The surface covered by this binder was a patch of short helices, loops and a stretch of strand on a bacterial 4Fe-4S dicluster domain-containing protein, with hydrophobic and charged side chains lying side by side. The binder was a 94-residue minibinder, and each round applied script-chosen mutations to the best version so far, which I call the working design. All structures and effects on binding were computed with a model, and none was measured.

Target sequence: MKAETARKKKVFTVELRQDWCKGCYLCIDVCPVAGIFTTGGEIGPKGFKPVRVDPEGCTGCMLCELLCPDLAITVERGDETDG

Starting binder: SMRMMRIMMIIHKRIMRAARRKSIEKAKSEDEANDLIRSIMMRVMGIYMRAMRNDESADTIVDRVADVVKDGLGGSDDEIDAAGKDAKEAIRQQ

Predicted starting complex, target first:
């Protein structure tokens, strides 16, 4: 799910590898913006219930990516040119 | 601390994203790749916790993370060594 309301050039994407996410929900607790990560994701083929992701409002702090034990989350800056 | 967070971000972009890619390349299944990266990540989190408690240098942190990653991937790895050097340089630019 991608943000539709990017009026500024600094937009962040938040991608989740659903097959890797085991539903520990640490990202919900560490994210400073309410609602980006929520419970209620679809149960995957392995029986885990991954987080639901809505990147609207993401500030790019990367706490979710840094702390995810499955490395299932990638945060990218949409208009950033770093390699 | 802000210093530690900056170090962790640089290590992640330079080393851990490469570790994730290499875990996918080496594994025979997605489950095996995920198990491998989870094992590595648990050890890396331990390194970060020790570094915060002991106020360790960036070079020490980078070296320990690179060592854990190489150990998890099956041994020596020139790309991980180069990523470690790049991470140290990036941290010094701050």
């Amino acid at each position: 799910m991608k943000a539709e309301t990017a009026r500024k050039k600094k937009v962040f994407t938040v991608e989740l590898r659903q097959d890797w996410c085991k539903g520990c929900y640490l990202c919900i607790d560490v994210c400073p913006v309410a609602g980006i990560f929520t419970t209620g994701g679809e149960i995957g083929p392995k029986g885990f219930k991954p987080v639901r992701v809505d990147p609207e409002g993401c500030t790019g702090c990367m706490l979710c990516e840094l702390l995810c034990p499955d490395l299932a989350i990638t945060v990218e800056r949409g208009d950033e040119t770093d390699g | 601390s802000m210093r530690m967070m900056r170090i962790m971000m640089i290590i992640h972009k330079r080393i851990m994203r490469a570790a994730r890619r290499k875990s996918i390349e080496k594994a025979k299944s997605e489950d095996e790749a995920n198990d491998l990266i989870r094992s590595i990540m648990m050890r890396v989190m331990g390194i970060y916790m020790r570094a915060m408690r002991n106020d360790e240098s960036a070079d020490t942190i980078v070296d320990r993370v690179a060592d854990v990653v190489k150990d998890g991937l099956g041994g020596s790895d020139d790309e991980i060594d180069a990523a470690g050097k790049d991470a140290k340089e990036a941290i010094r630019q701050q």

Round 1 tried Ile24Leu in the binder's first helix, and the prediction was essentially no change from the starting design. The swap moved a branch point while keeping the side chain's size and hydrophobicity. Neither version could be placed reliably on the target, so there were no contacts to compare, and the start remained the working design.

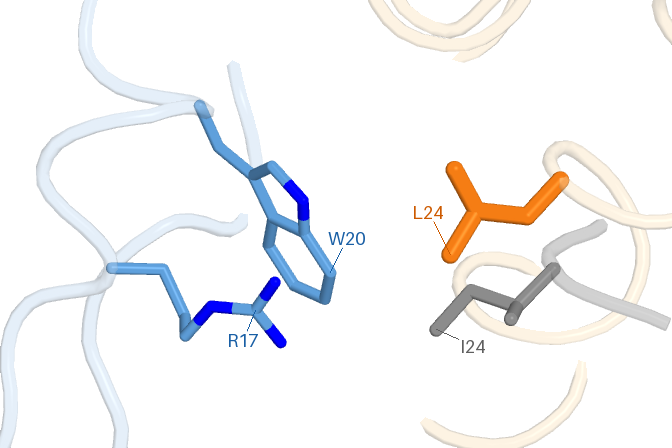
Ile24Leu with target Arg17 and Trp20, showing the old side chain in gray, the new one in orange and the target's residues in blue. Only one of the repeated predictions is pictured each time, with dashes for its possible hydrogen bonds; the text goes by what most predictions agree on, which may be fewer bonds.

In round 2, with Arg17Met in the binder's first helix, predicted binding appeared unaffected. A positive charge gave way to a flexible, nonpolar side chain, but the binder's position stayed uncertain and the mutation was not kept.

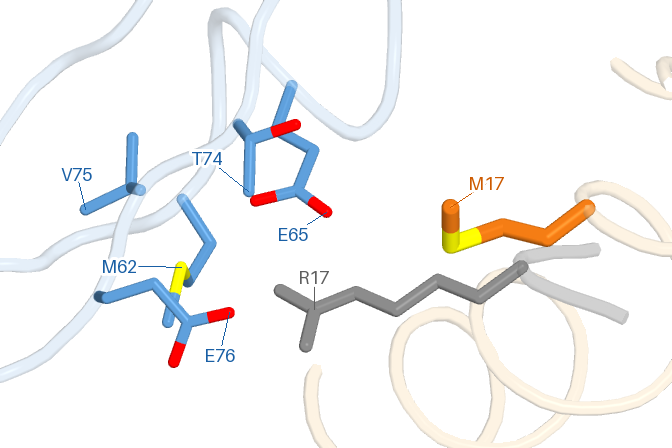
Binder Arg17Met with target Met62, Glu65, Thr74, Val75 and Glu76.

Round 3 paired Arg17Met with Arg38Asp in the binder's second helix, and on this prediction the pair would weaken binding. Since Arg17Met alone had been neutral, the charge reversal at 38 was the likelier cause, alone or in combination. No dependable contacts were available to explain it, and both were dropped.

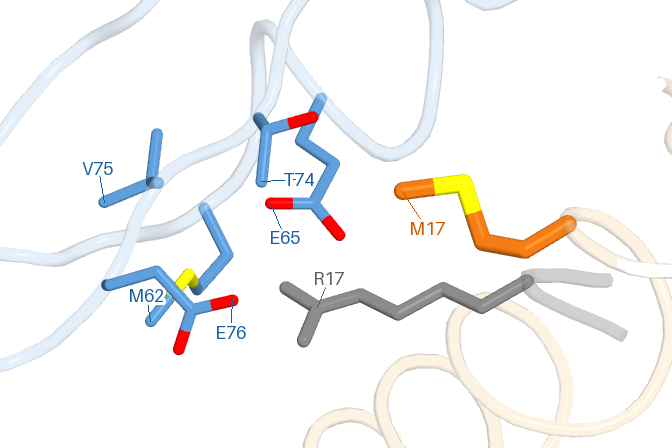
The Arg17Met mutation of this pair, with target Met62, Glu65 and Glu76.

Round 4 brought Ala33Val in the second helix, a computed step back from the working design. Valine branches close to the backbone and generally suits helices less well than alanine. That may have mattered, though the modelled complex was too uncertain to show it. Alanine stayed.

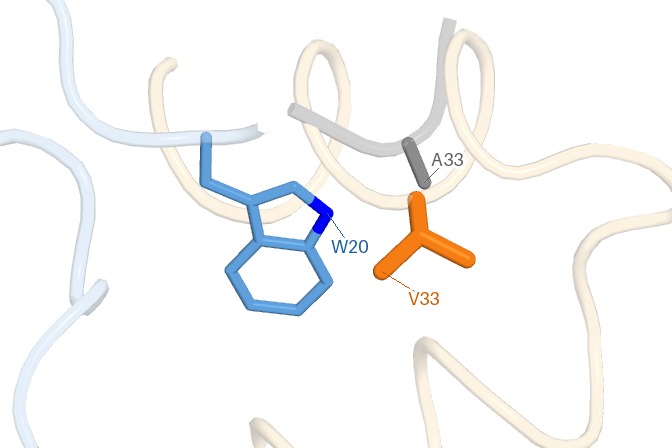
Ala33Val with target Trp20.

With Lys13His and Arg17Phe in round 5, modelled binding looked much the same. Two positive side chains on the binder's first helix became rings, without giving it a well-defined place on the target. Neither was carried forward.

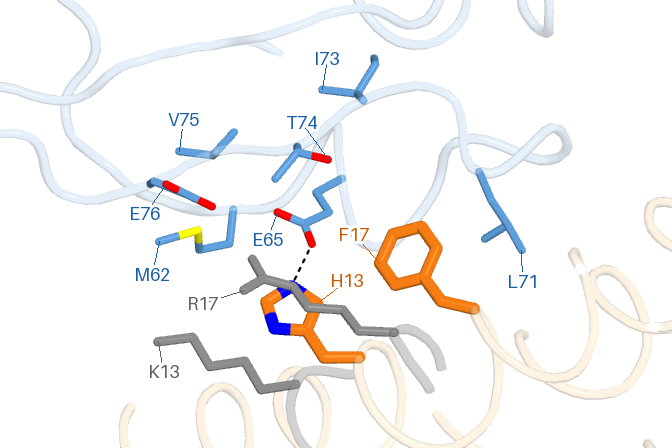
Lys13His and Arg17Phe with target residues including Met62, Glu65, Leu71 and Glu76.

Round 6's Met16Lys was predicted to make binding no different. It put a charge in place of a hydrophobic side chain on the first helix, but the docking remained unresolved, and methionine was retained.

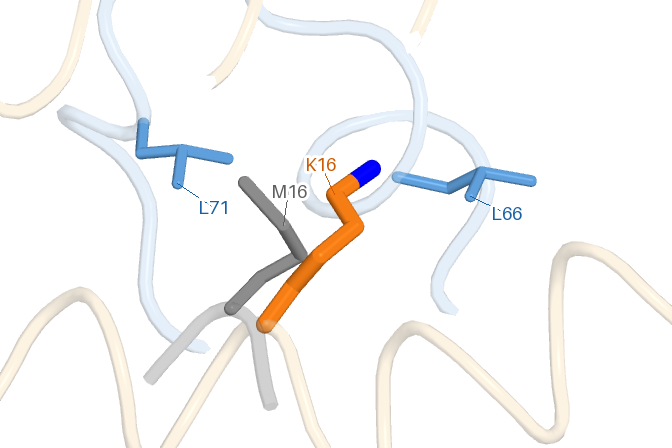
Met16Lys with target Leu66 and Leu71.

Round 7 combined Arg17Lys and Arg38Lys on the binder, and the calculation put the pair behind the working design. Both charges were preserved, so arginine's longer reach or richer hydrogen bonding may have counted. Without a trustworthy complex, neither position could be singled out, and both arginines stayed.

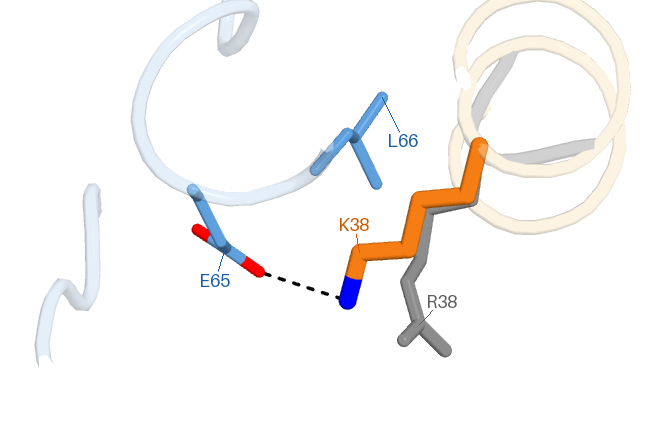
Arg38Lys with target Glu65 and Leu66, the old binder laid onto the new pose.

In the presence of His12Lys, in round 8, predicted binding was about unchanged. A flexible cation replaced a ring on the first helix, and the model still could not settle where the binder sat. The starting sequence remained the working design.

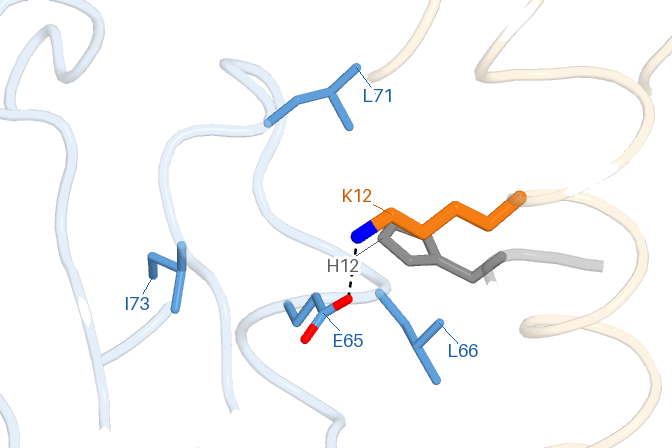
His12Lys with target Glu65, Leu66, Leu71 and Ile73.

Round 9 made Glu30Asp in the second helix, which on this prediction would make binding far stronger. The binder now had a well-defined position. Its Asp30 formed a salt bridge with target Arg17, rested against target Trp20 and hydrogen-bonded to that residue through both side chain and backbone, although it also lay near the like charge of target Asp19. Aspartate carries glutamate's charge on an arm one carbon shorter, so it plausibly held the carboxylate at a better distance for these partners, with less flexibility to give up. This became the working design.

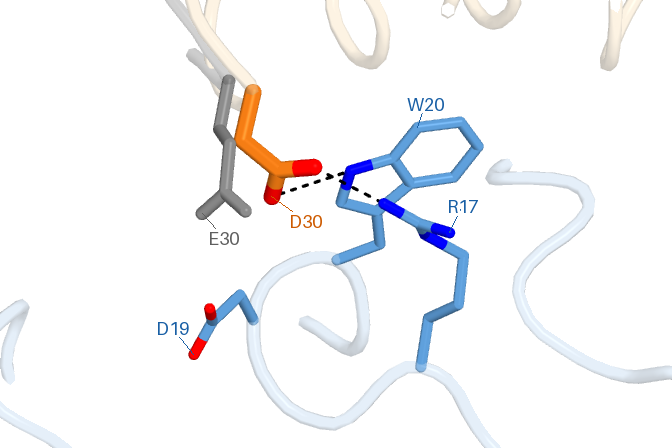
Glu30Asp with target Arg17, Asp19 and Trp20.

Round 10 tested Asn34Gln, one turn along the same helix, and gave a predicted regression. Asn34 had lain against target Trp20 and hydrogen-bonded to target Lys22 and Asp70. Glutamine still touched Trp20, but its hydrogen bonds went to the backbone of Trp20 and Asp70. Elsewhere, binder Ala33 gained contact with Trp20, while binder Arg20 left target Leu71 and Ile73 and approached the positive target Arg17, and binder Arg38 lost its packing against Asp70. The longer amide seemed to fit this polar cluster less well, and it was discarded.

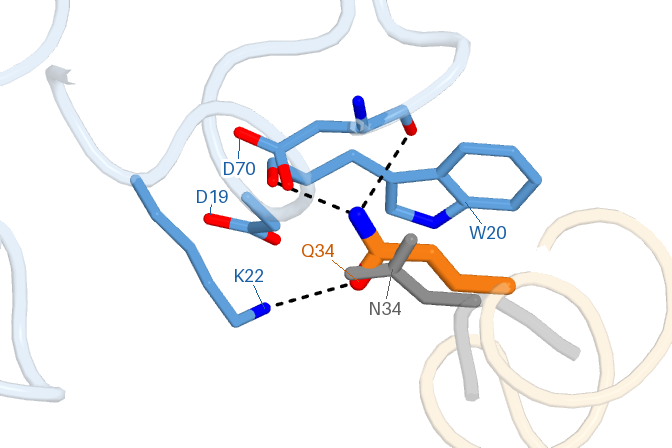
Asn34Gln with target Asp19, Trp20, Lys22 and Asp70.

With Met8Leu and His12Arg on the first helix in round 11, computed binding appeared greatly diminished. Met8 had leaned on target Leu66, which the shorter leucine hardly reached. His12 had hydrogen-bonded to target Glu65 and sat against Glu65 and Leu66, whereas arginine bonded to their backbone and extended its packing to target Leu71. New contacts from binder Met9 to target Leu63 and binder Tyr48 to Leu66 did not compensate. Either the thinner packing at 8 or the altered bonding at 12 could have been responsible, and both mutations were rejected.

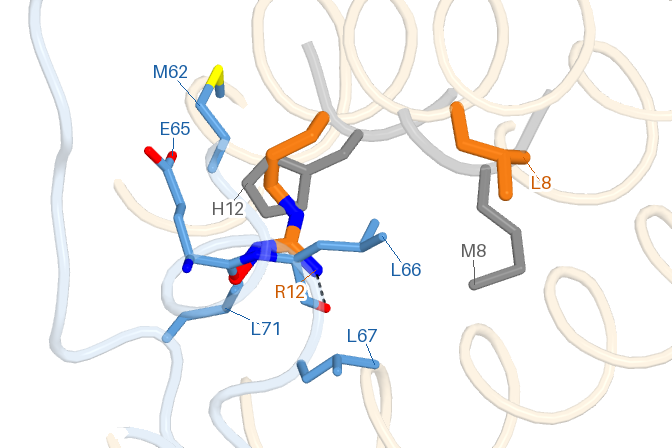
Met8Leu and His12Arg with target Met62, Glu65, Leu66, Leu67 and Leu71.

Round 12's Asn34His was expected to strengthen binding. Histidine kept the contact with target Trp20 and the hydrogen bond to target Asp70, gave up the bond to target Lys22, and added packing against Asp70. A compact, flat ring that can also hydrogen-bond probably suited a spot between a tryptophan and an acid. The gain came even though binder Arg20 lost contacts with target Leu71, Ile73 and Thr74 and moved near target Arg17. His34 joined Asp30 in the working design.

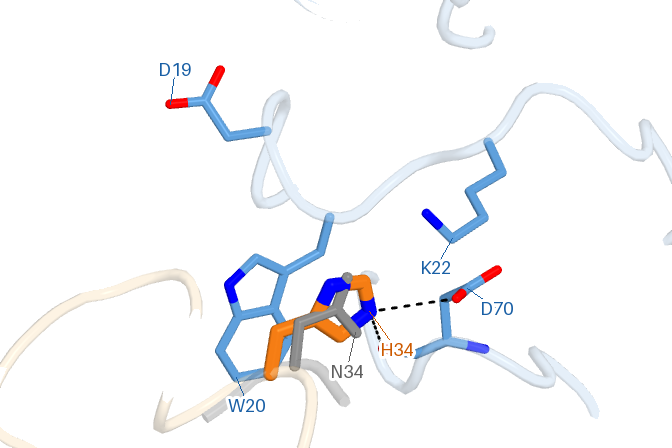
Asn34His with target Asp19, Trp20, Lys22 and Asp70.

Round 13 introduced Asp30Phe, and the model placed it far below the working design. Phenylalanine removed the like-charge pairing with target Asp19, but also the salt bridge to target Arg17 and the side-chain contacts with target Trp20, leaving only a backbone hydrogen bond to Trp20. Binder Arg20 picked up a salt bridge to target Glu65 and hydrogen bonds to target Ile73 and Thr74, while binder Met9 lost target Met62. Taken with the earlier glutamate, this suggested that position 30 needed both a negative charge and a short side chain. Asp30 stayed.

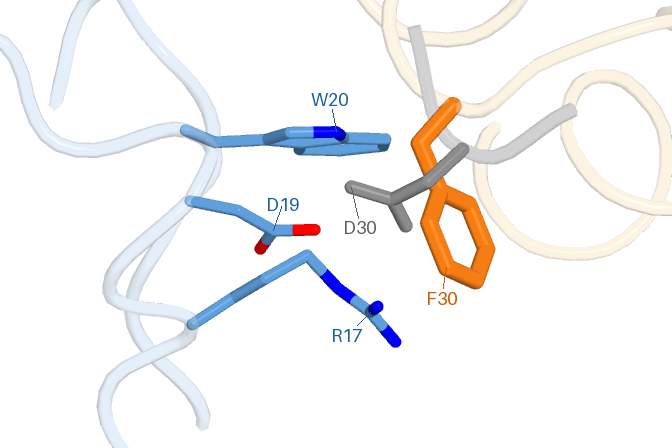
Asp30Phe with target Arg17, Asp19 and Trp20.

When round 14 put in Ile24Phe, predicted binding fell sharply. Both side chains lay against target Trp20, and no other contact changed, so the contacts did not explain the drop. The larger, rigid ring may have fitted poorly beside the tryptophan. Leucine's neutral result here had come before the binder had a defined position, so it offered little guidance. Isoleucine was kept.

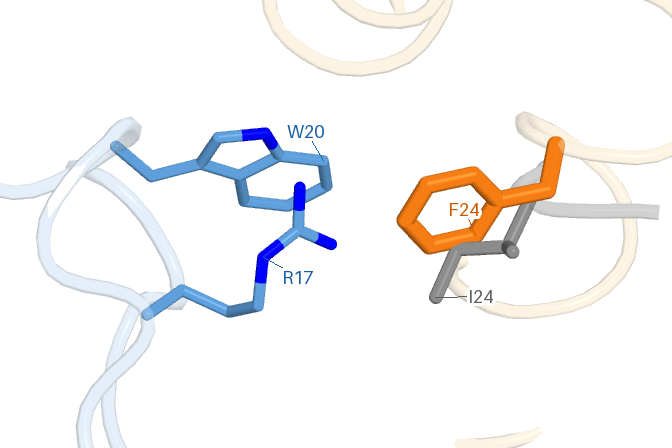
Ile24Phe with target Arg17 and Trp20.

Round 15 tried His34Tyr, which by the calculation would make binding weaker. Tyrosine preserved histidine's contacts with target Trp20 and Asp70 and also reached target Lys22, and binder Ile24 gained contact with target Arg17. Binder Arg38 moved away from Lys22 and traded its packing against Asp70 for a hydrogen bond to the backbone of target Pro69. Extra contacts were therefore no guarantee of improvement, perhaps because the bigger ring displaced its neighbour. Histidine remained.

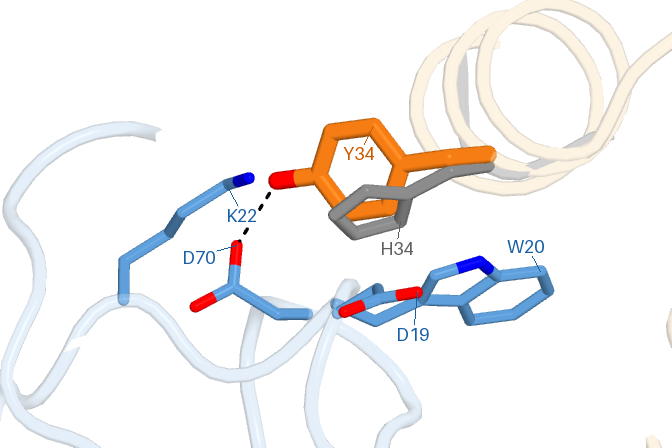
His34Tyr with target Asp19, Trp20, Lys22 and Asp70.

Round 16 took up Asp31Glu in the second helix, a predicted setback against the working design. Asp31 had formed a salt bridge with target Lys46, whereas glutamate only grazed that lysine. With the charge unchanged, the extra carbon presumably carried the carboxylate out of position. The mutation was dropped.

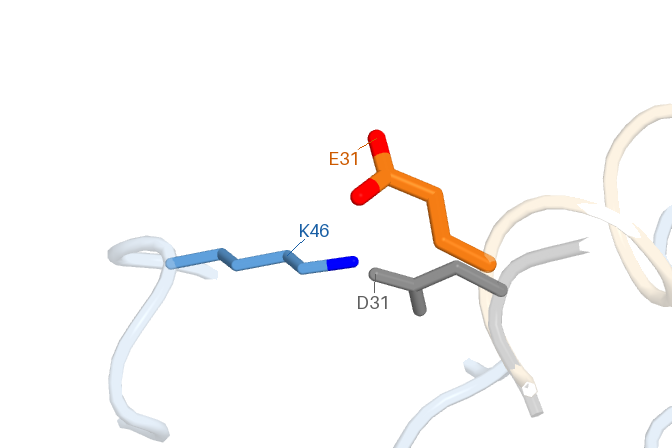
Asp31Glu with target Lys46.

With His34Ala in round 17, modelled binding appeared much reduced. Alanine still touched target Trp20 but lost both the hydrogen bond and the packing with target Asp70. Binder Asp30 also stopped packing against Trp20, although binder Arg20 regained a hydrogen bond to target Thr74. The result supported the idea that position 34 needed to engage Trp20 and Asp70 together, and the working design kept histidine.

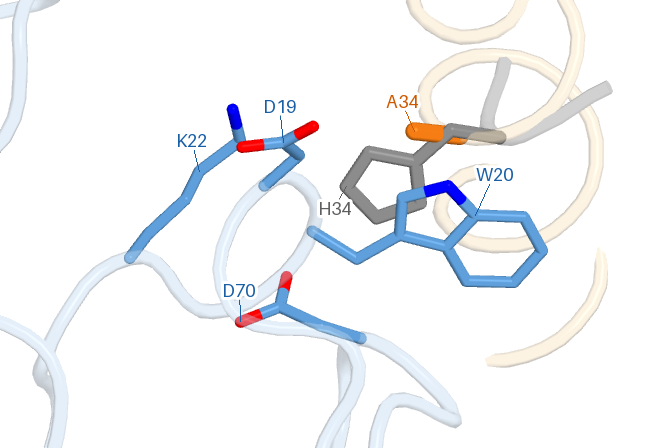
His34Ala with target Asp19, Trp20, Lys22 and Asp70.

Round 18 combined Ala18Met in the first helix with Met41Asn in the second, and on this prediction they would make binding stronger. Position 18 made no consistent contact with the target before or after. Met41 had rested against target Leu71, and asparagine kept that contact while adding a hydrogen bond to the backbone of target Pro69. An amide is a natural partner for a loop's exposed carbonyl, which offered one explanation. However, neither mutation was tested alone, and Met18 could have acted through the binder's own fold. Both were kept.

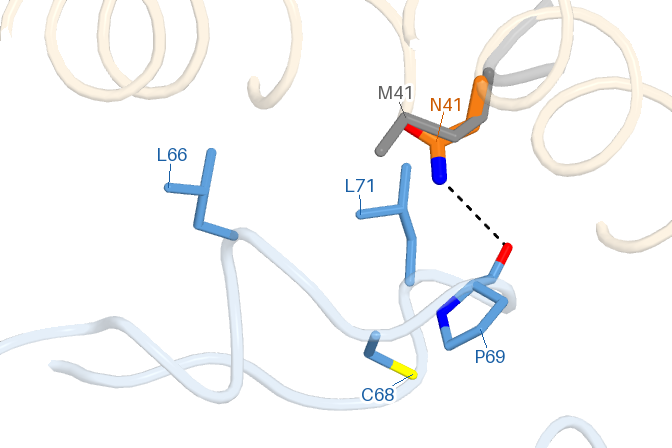
Met41Asn with target Leu66, Cys68, Pro69 and Leu71.

The best design overall thus carried Ala18Met, Glu30Asp, Asn34His and Met41Asn. It was predicted to bind far better than the start, with a confidently modelled interface.

Final binder: SMRMMRIMMIIHKRIMRMARRKSIEKAKSDDEAHDLIRSINMRVMGIYMRAMRNDESADTIVDRVADVVKDGLGGSDDEIDAAGKDAKEAIRQQ

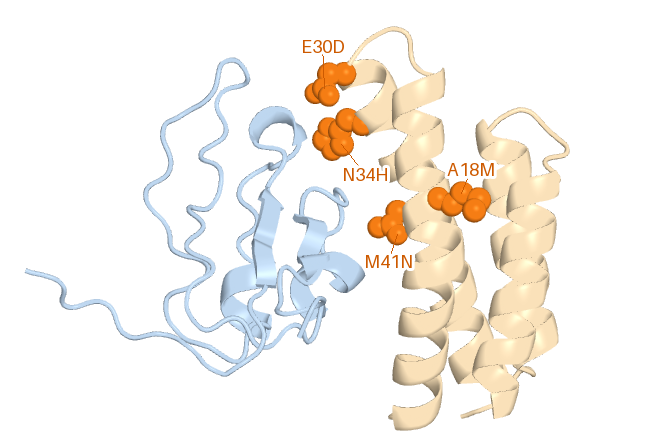
The whole final complex, with the target in pale blue, the binder in pale orange and the side chains that differ from the start as orange spheres.

For this target, the predictions favored a binder that surrounded Trp20 and met the nearby charges with side chains of closely matched length. On the second helix, that meant a short acid at 30 for target Arg17 and Trp20, another at 31 for target Lys46, and a compact, hydrogen-bonding histidine at 34 spanning target Trp20 and Asp70. Hydrophobic Ile37 covered target Trp20 and Leu71, Arg38 paired with target Asp70, and the small amide at 41, favored only in company with Met18, reached the backbone of target Pro69.

On the first helix, binder Ile24 and Arg20 completed the packing around Trp20. Binder Arg17 formed salt bridges with target Glu65 and Glu76, while binder Met8, Met9, His12 and Lys13 covered the patch formed by target Met62, Glu65 and Leu66. Those roles rested mostly on the final model, with little support from isolated mutations.

The predictions disfavored longer acids at 30 or 31, phenylalanine at 24 or 30, glutamine, tyrosine or alanine at 34, and the pairing of Leu8 with Arg12. Even swaps that kept the same chemistry called for caution, since one extra carbon at 30, 31 or 34 was enough to weaken predicted binding.